Mutating a nanobody against a plasmid maintenance killer protein

The target is a bacterial plasmid maintenance system killer protein, or possibly one domain of it.

Target sequence: MIRSFEDDDTEKVWDRKFVKGIGPELSKSAYKKLLLIDAATDINDLRIPPGNRLEKLVGDREGQHSIRINDQYRVCFIWKDGGADDVEICDYH

The site is mostly helical, and the binder is a nanobody of 121 residues.

Starting binder sequence: QVQLVESGGGLVQAGGSLRLSCAASGFTYRVWRMEWYRQAPGKEREGVAAISSSGHGTRYADSVKGRFTISRDNAKNTVYLQMNSLKPEDTAVYYCNVNVIDEGDTFYEYWGQGTQVTVSA

Folding the sequences together gives this model.
Amino acid sequence: MIRSFEDDDTEKVWDRKFVKGIGPELSKSAYKKLLLIDAATDINDLRIPPGNRLEKLVGDREGQHSIRINDQYRVCFIWKDGGADDVEICDYH
Amino acid sequence: QVQLVESGGGLVQAGGSLRLSCAASGFTYRVWRMEWYRQAPGKEREGVAAISSSGHGTRYADSVKGRFTISRDNAKNTVYLQMNSLKPEDTAVYYCNVNVIDEGDTFYEYWGQGTQVTVSA
Repeated sequence: MIRSFEDDDTEKVWDRKFVKGIGPELSKSAYKKLLLIDAATDINDLRIPPGNRLEKLVGDREGQHSIRINDQYRVCFIWKDGGADDVEICDYH
Repeated sequence: QVQLVESGGGLVQAGGSLRLSCAASGFTYRVWRMEWYRQAPGKEREGVAAISSSGHGTRYADSVKGRFTISRDNAKNTVYLQMNSLKPEDTAVYYCNVNVIDEGDTFYEYWGQGTQVTVSA
């Protein structure tokens, strides 16, 4: 279950609202990944499909996980107590 | 084929109540989220309430919090919108929307045809 968002743009994508700088294709792809995060009850649910490339992050993002949207973007989040906090669409690599 | 059937719209006086239903058929999916949207004449479509397949969270537009309640009956694949304390500004066509991820990890979005809600002063 998604409990909070890190930024307004990610929350607007979840609400299916237009976001300047996020085109329709990225918005749809990100929304699909948000659906998977919201449906998950255990972090390991997000290993499927394997294209999610679930990672536990290190360094400046230690304590977060990510799943892949495409070659440029991921969804980053904090996983605690069966839910996701501070959910954010991130430019990654 | 997935079918969404909305029902329960109509004409009601201000302060009254209506219960909308959206029945979904023709699918078995791993993940789904069902939402109610509305569109008043001359306005953009707006989200009203949302509920997800395995999440326990609901979301409401600020304009309807405390007056509208979204619920689901998983056995019937049906989502309800209980609308209480209706105001003339709630007058709109109400659309059921479902977003699904099937067992093959493919994303689909479906829309109902809409049901008219008219709230008279």

All structures and binding effects described here come from prediction, not from measurement. Residues are numbered sequentially along each chain, not by an antibody scheme.

On the target, Tyr31, Leu35 and Leu36 form a largely nonpolar patch, with Arg16, Lys28, Lys32 and Asp38 supplying nearby charges. The binder covers this patch mainly with CDR3 and CDR1. Binder Arg33 and Arg59 rest against target Trp14, and salt bridges join binder Arg59 to target Glu11 and Asp15, and binder Glu109 to target Arg16. Each mutant is made from the parent sequence, meaning the best binder so far, and only improvements are carried forward.

The first mutant combines N99R and F107N in CDR3. Binder Asn99 hydrogen-bonds to target Arg16 and lies against Tyr31, while binder Phe107 covers target Lys28, Tyr31, Lys32 and Leu35. Here the pair sharply lowers predicted binding. No reliable complex emerges. Placing arginine near target Arg16 and removing a broad nonpolar ring could each contribute.

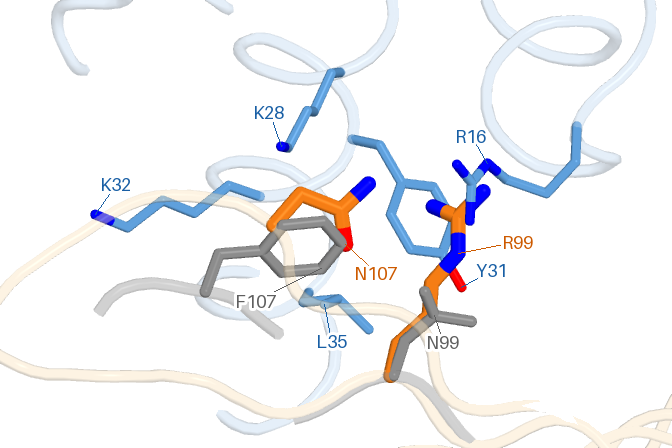
N99R and F107N are laid onto the parent pose near target Arg16, Tyr31 and Lys32, with old side chains gray, new ones orange and target residues blue. Only one of the repeated predictions is pictured each time, with dashes for its possible hydrogen bonds; a bond that most other predictions lack is treated as absent in the text.

N99V replaces the amide that meets target Arg16 and Tyr31 with a branched hydrocarbon. Next to the parent sequence, this variant is predicted to bind far worse. Valine touches target Leu35 instead. Binder His56 picks up target Met1, but binder Arg33 loses its hydrogen bond to the target Trp14 backbone. A nonpolar group may suit these partly polar surroundings poorly.

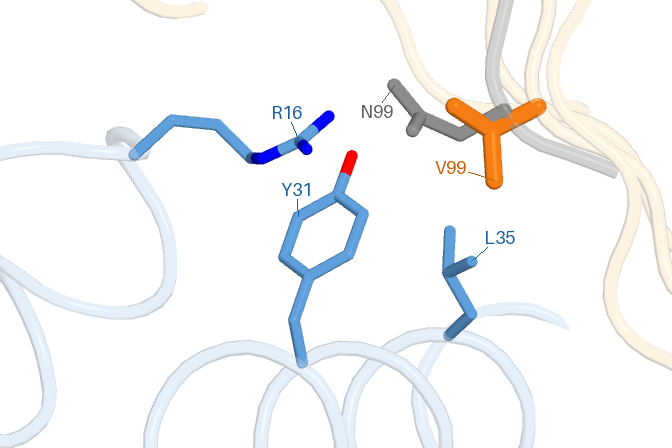
N99V is shown with target Arg16, Tyr31 and Leu35.

N99H puts a polar ring in place of the same amide beside target Arg16 and Tyr31. For this binder, the mutation is expected to hinder binding severely. The model cannot place the binder with confidence, perhaps because the ring needs more room than asparagine.

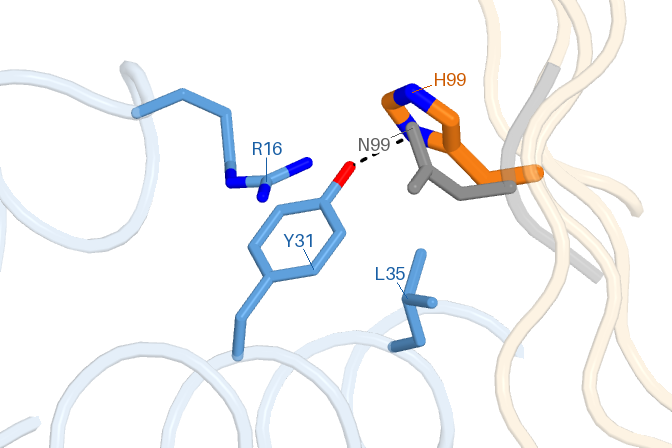
N99H appears beside target Arg16, Tyr31 and Leu35.

N99D keeps the shape of binder Asn99 but presents a negative charge to target Arg16 and Tyr31. In its presence, modelled binding appears greatly diminished. Yet aspartate forms a salt bridge with target Arg16 and both touches and hydrogen-bonds to Tyr31. These contacts do not explain the loss, though the cost of stripping water from a charged group might.

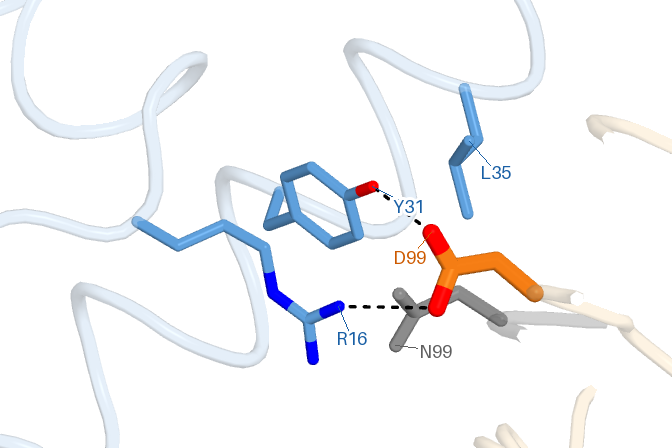
N99D is drawn with target Arg16, Tyr31 and Leu35.

N99A and I101T come together, trimming the amide near target Arg16 and Tyr31 and replacing an isoleucine that lies on target Lys32, Leu35 and Leu36. By prediction, they probably leave the binder holding the target much less tightly. No dependable pose results. Either the missing amide or a hydroxyl facing the leucines could be responsible.

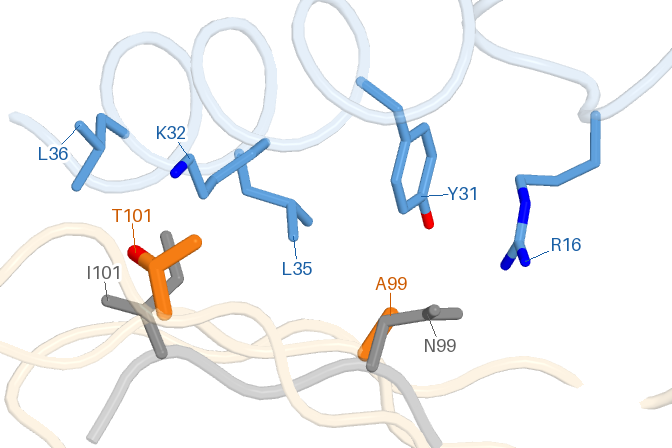
N99A and I101T are shown among target Arg16, Tyr31, Lys32, Leu35 and Leu36.

V31M lengthens a CDR1 side chain that touches target Leu35 and Ala39. Here the mutation lowers computed binding steeply. The bound arrangement is uncertain, so contacts offer no explanation. A flexible chain may simply settle poorly at this spot.

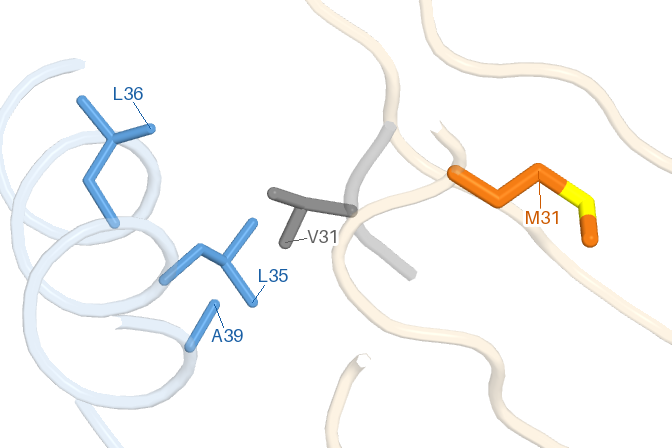
V31M is shown near target Leu35, Leu36 and Ala39.

S52N in CDR2 is paired with I101V. Binder Ser52 hydrogen-bonds to target Asp38, and binder Ile101 rests on target Lys32, Leu35 and Leu36. Next to the parent sequence, this variant is predicted to bind better, and it becomes the new parent. Both new residues keep those partners. Binder Val31 also reaches target Leu36, while binder Arg33 loses its bond to the target Trp14 backbone. The loops may seat more comfortably, but neither mutation can be credited alone.

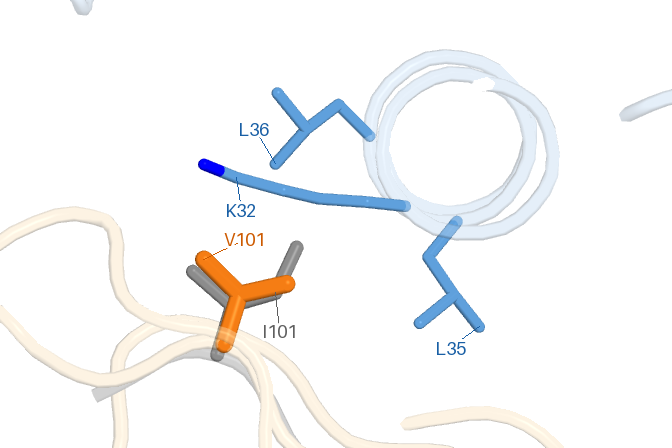
I101V is drawn with target Lys32, Leu35 and Leu36.

F107E substitutes an acid for the ring covering target Lys28, Tyr31, Lys32 and Leu35. For this binder, it strongly hinders predicted binding. Glutamate only grazes target Lys28, Tyr31 and Leu35, and binder Arg33 loses its hydrogen bond to target Tyr31. Added packing by binder Asn99 and Asp105 does not compensate. Despite the lysines, this surface seems to favor nonpolar cover, which their hydrocarbon stems can accept.

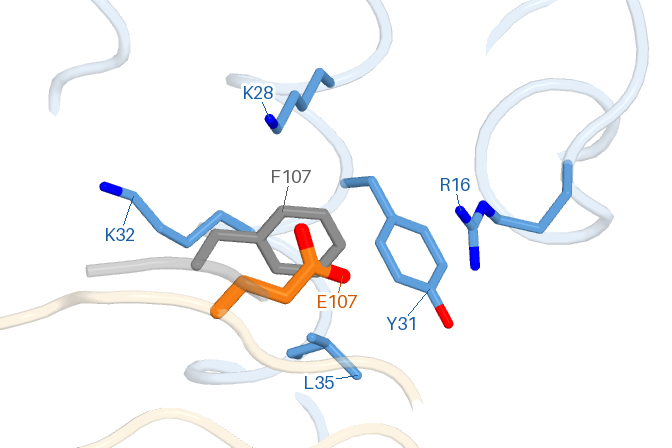
F107E appears among target Lys28, Tyr31, Lys32 and Leu35.

R30E reverses the charge of a CDR1 residue that only brushes target Leu36, Ile48 and Pro49. In its presence, computed binding appears diminished. Glutamate finds no lasting contact and binder Val31 leaves target Leu36, although binder Arg33 regains its bond to the target Trp14 backbone. The long arginine may help position the loop.

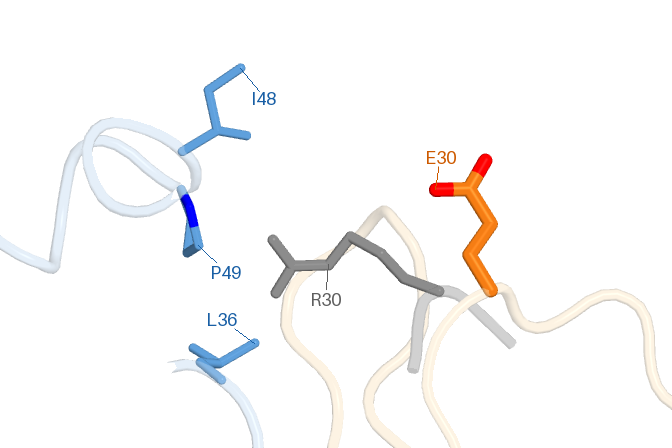
R30E is shown with target Leu36, Ile48 and Pro49.

N52Y and D105G alter two loops at once. Binder Asn52 hydrogen-bonds to target Asp38, while binder Asp105 touches target Pro49 and holds Lys32 through a salt bridge and a backbone hydrogen bond. The pair is expected to leave the binder attached much less tightly. No trustworthy pose is found. Crowding by tyrosine, the lost charge and a looser CDR3 are all possible causes.

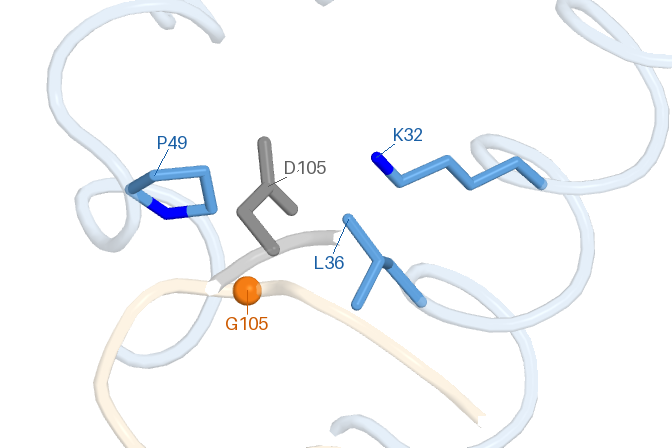
D105G is drawn beside target Lys32, Leu36 and Pro49.

R30V puts a short nonpolar residue where arginine skims target Leu36, Ile48 and Pro49. Here the mutation lowers predicted binding. Valine makes no persistent contact, though binder Arg33 recovers its bond to the target Trp14 backbone and binder Arg59 settles against target Glu11. As with glutamate, the loss of arginine's reach or positive charge may matter.

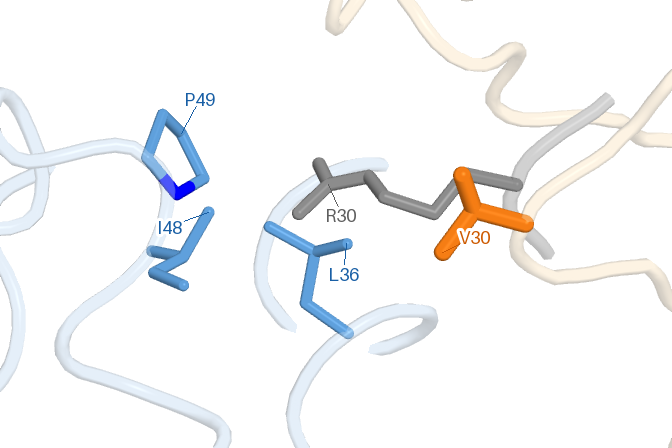
R30V appears with target Leu36, Ile48 and Pro49.

N99E introduces a longer acid where the parent's asparagine now hydrogen-bonds to both target Arg16 and Tyr31. Next to the parent sequence, this variant binds far worse in the model. Glutamate touches both residues, with a salt bridge to the arginine and a hydrogen bond to the tyrosine. Binder Asp105 gains packing against target Lys32, but binder Arg33 loses its bond to target Tyr31. Again, a salt bridge may not repay the cost of partly burying a charge.

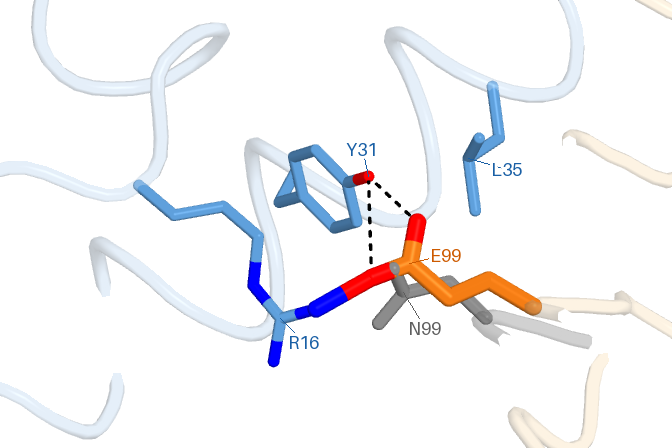
N99E is shown beside target Arg16, Tyr31 and Leu35.

F107M exchanges the ring on target Lys28, Tyr31, Lys32 and Leu35 for a flexible nonpolar chain. For this binder, the mutation is predicted to help binding, and it is carried forward. Methionine keeps the same partners. Binder Glu35 gains a hydrogen bond to target Tyr31, while binder Asn99 loses its bond to target Arg16. Methionine may follow the surface more closely while preserving the nonpolar cover.

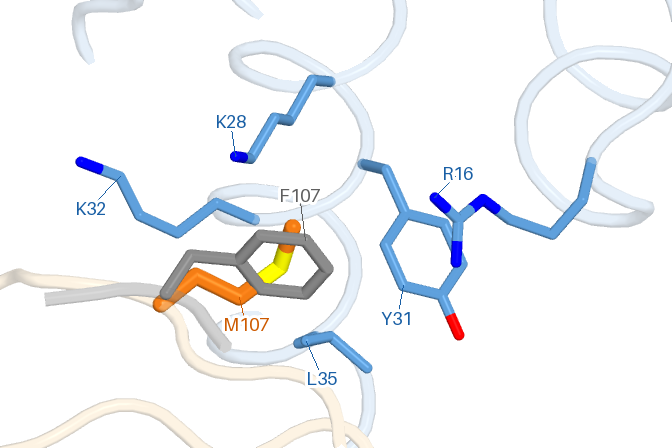
F107M is drawn among target Lys28, Tyr31, Lys32 and Leu35.

S53T adds a methyl group to a CDR2 serine in faint contact with target Ala39. In its presence, modelled binding appears diminished. Threonine touches that alanine just as faintly, and binder Glu35 loses its bond to target Tyr31. Branching may shift the loop without adding useful contact.

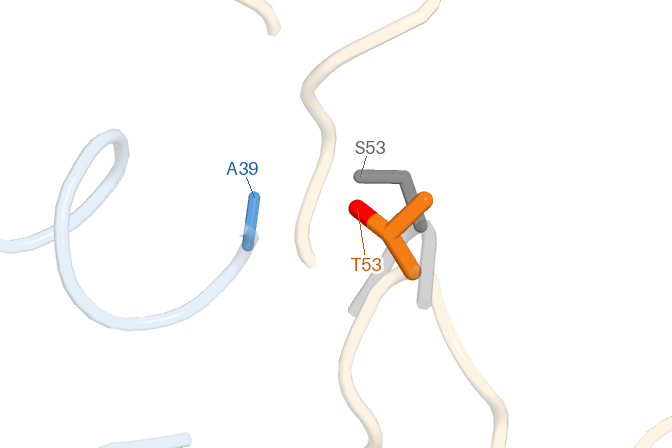
S53T is shown next to target Ala39.

S53F and S54I enlarge neighboring serines, the first grazing target Ala39 and the second resting against it. Probably, judging by the prediction, they leave the binder holding on far less tightly. The complex has no well-defined arrangement. This edge may lack room for one or both bulky groups.

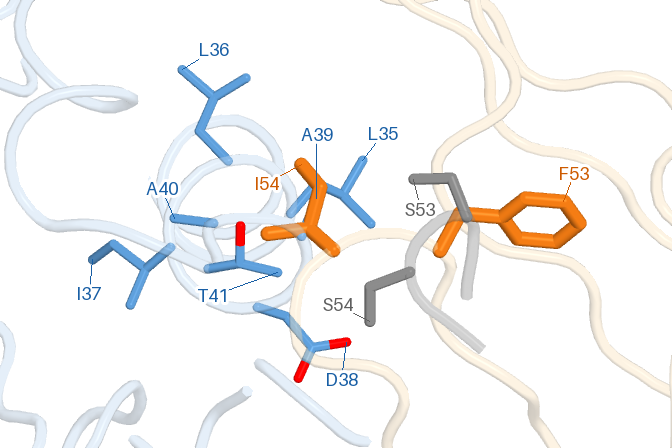
S53F and S54I are laid onto the parent pose near target Asp38, Ala39 and Thr41.

N52Q accompanies M107D. Binder Asn52 hydrogen-bonds to both the side chain and backbone of target Asp38, and binder Met107 covers target Lys28, Tyr31, Lys32 and Leu35. Here the pair greatly lowers computed binding. No convincing pose appears. The acid at binder position 107 recalls F107E, but the longer amide could also upset the bonds to target Asp38.

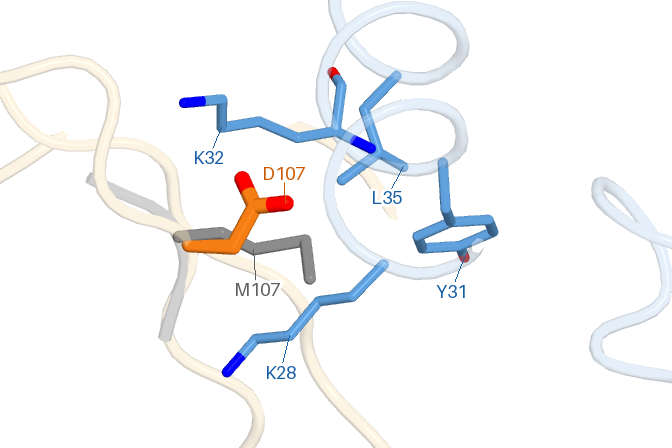
M107D is laid onto the parent pose with target Lys28, Tyr31, Lys32 and Leu35.

V101D places a charge where valine lies on target Lys32, Leu35 and Leu36. Next to the parent sequence, this variant is expected to bind far worse. Its placement is unreliable. A carboxylate probably sits poorly against the leucines, even with a lysine close by.

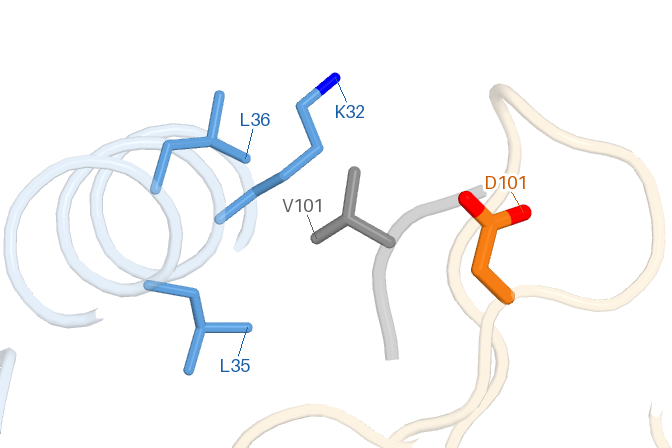
V101D is laid onto the parent pose beside target Lys32, Leu35 and Leu36.

V31W brings a large aromatic group to the position touching target Leu35, Leu36 and Ala39. For this binder, it helps predicted binding and joins the parent sequence. Tryptophan keeps target Leu36 and trades the other partners for Ile48 and Pro49, while binder Met107 loses contact with target Leu35. A broad, rigid ring may cover this nonpolar loop in a way methionine could not, although V31M was tested in an earlier parent.

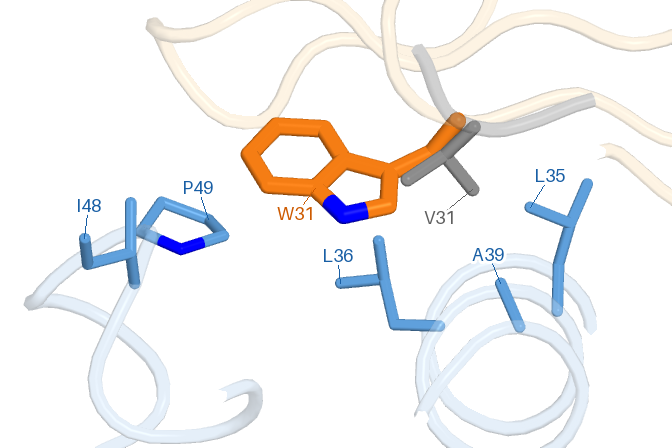
V31W is shown with target Leu35, Leu36, Ala39, Ile48 and Pro49.

S53T is now combined with M107L. Binder Ser53 brushes target Ala39, and binder Met107 lies on target Lys28, Tyr31 and Lys32. With both mutations present, computed binding appears diminished. The new residues keep the same partners. Binder Asn52 gains packing against target Asp38 and binder Asn99 regains its bond to target Arg16, but binder Ser54 leaves target Ala39. Since S53T was already unfavorable alone, leucine's own effect is unresolved.

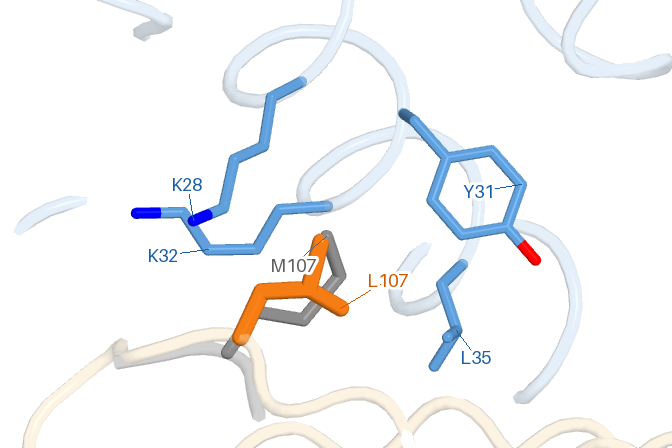
M107L is drawn with target Lys28, Tyr31, Lys32 and Leu35.

The best design overall carries V31W, S52N, I101V and F107M. It is predicted to bind far better than the starting binder, and its interface is modelled with confidence.

Final binder sequence: QVQLVESGGGLVQAGGSLRLSCAASGFTYRWWRMEWYRQAPGKEREGVAAINSSGHGTRYADSVKGRFTISRDNAKNTVYLQMNSLKPEDTAVYYCNVNVVDEGDTMYEYWGQGTQVTVSA

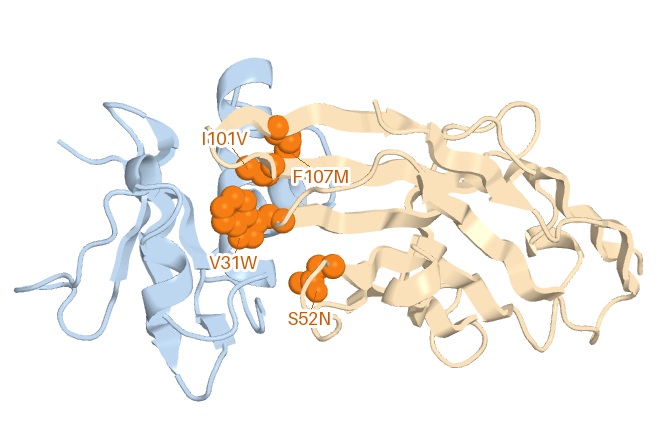
The whole final complex shows the target in pale blue and the binder in pale orange, with side chains that differ from the start as orange spheres.

The predictions favor nonpolar cover from the binder along the target's Lys28 to Leu36 stretch and the nearby Ile48 and Pro49. In the binder, that means flexible methionine at 107, compact valine at 101 and broad tryptophan at 31. They also favor small neutral amides, with binder Asn52 hydrogen-bonding to target Asp38 and binder Asn99 against target Tyr31, where every replacement tried fares much worse.

Around this core, the favored design pairs binder Arg59 with target Glu11 and Asp15, binder Glu109 with target Arg16, and binder Asp105 with target Lys32 and Lys33. Binder Arg33 and Glu35 hydrogen-bond to target Tyr31. None of these charged binder residues is tested alone. At the binder's rim, the predictions favor keeping Arg30 and the small serines at 53 and 54. They disfavor methionine at binder position 31, added bulk near target Ala39, and acids at binder positions 99, 101 or 107, even where a positive target residue lies within reach.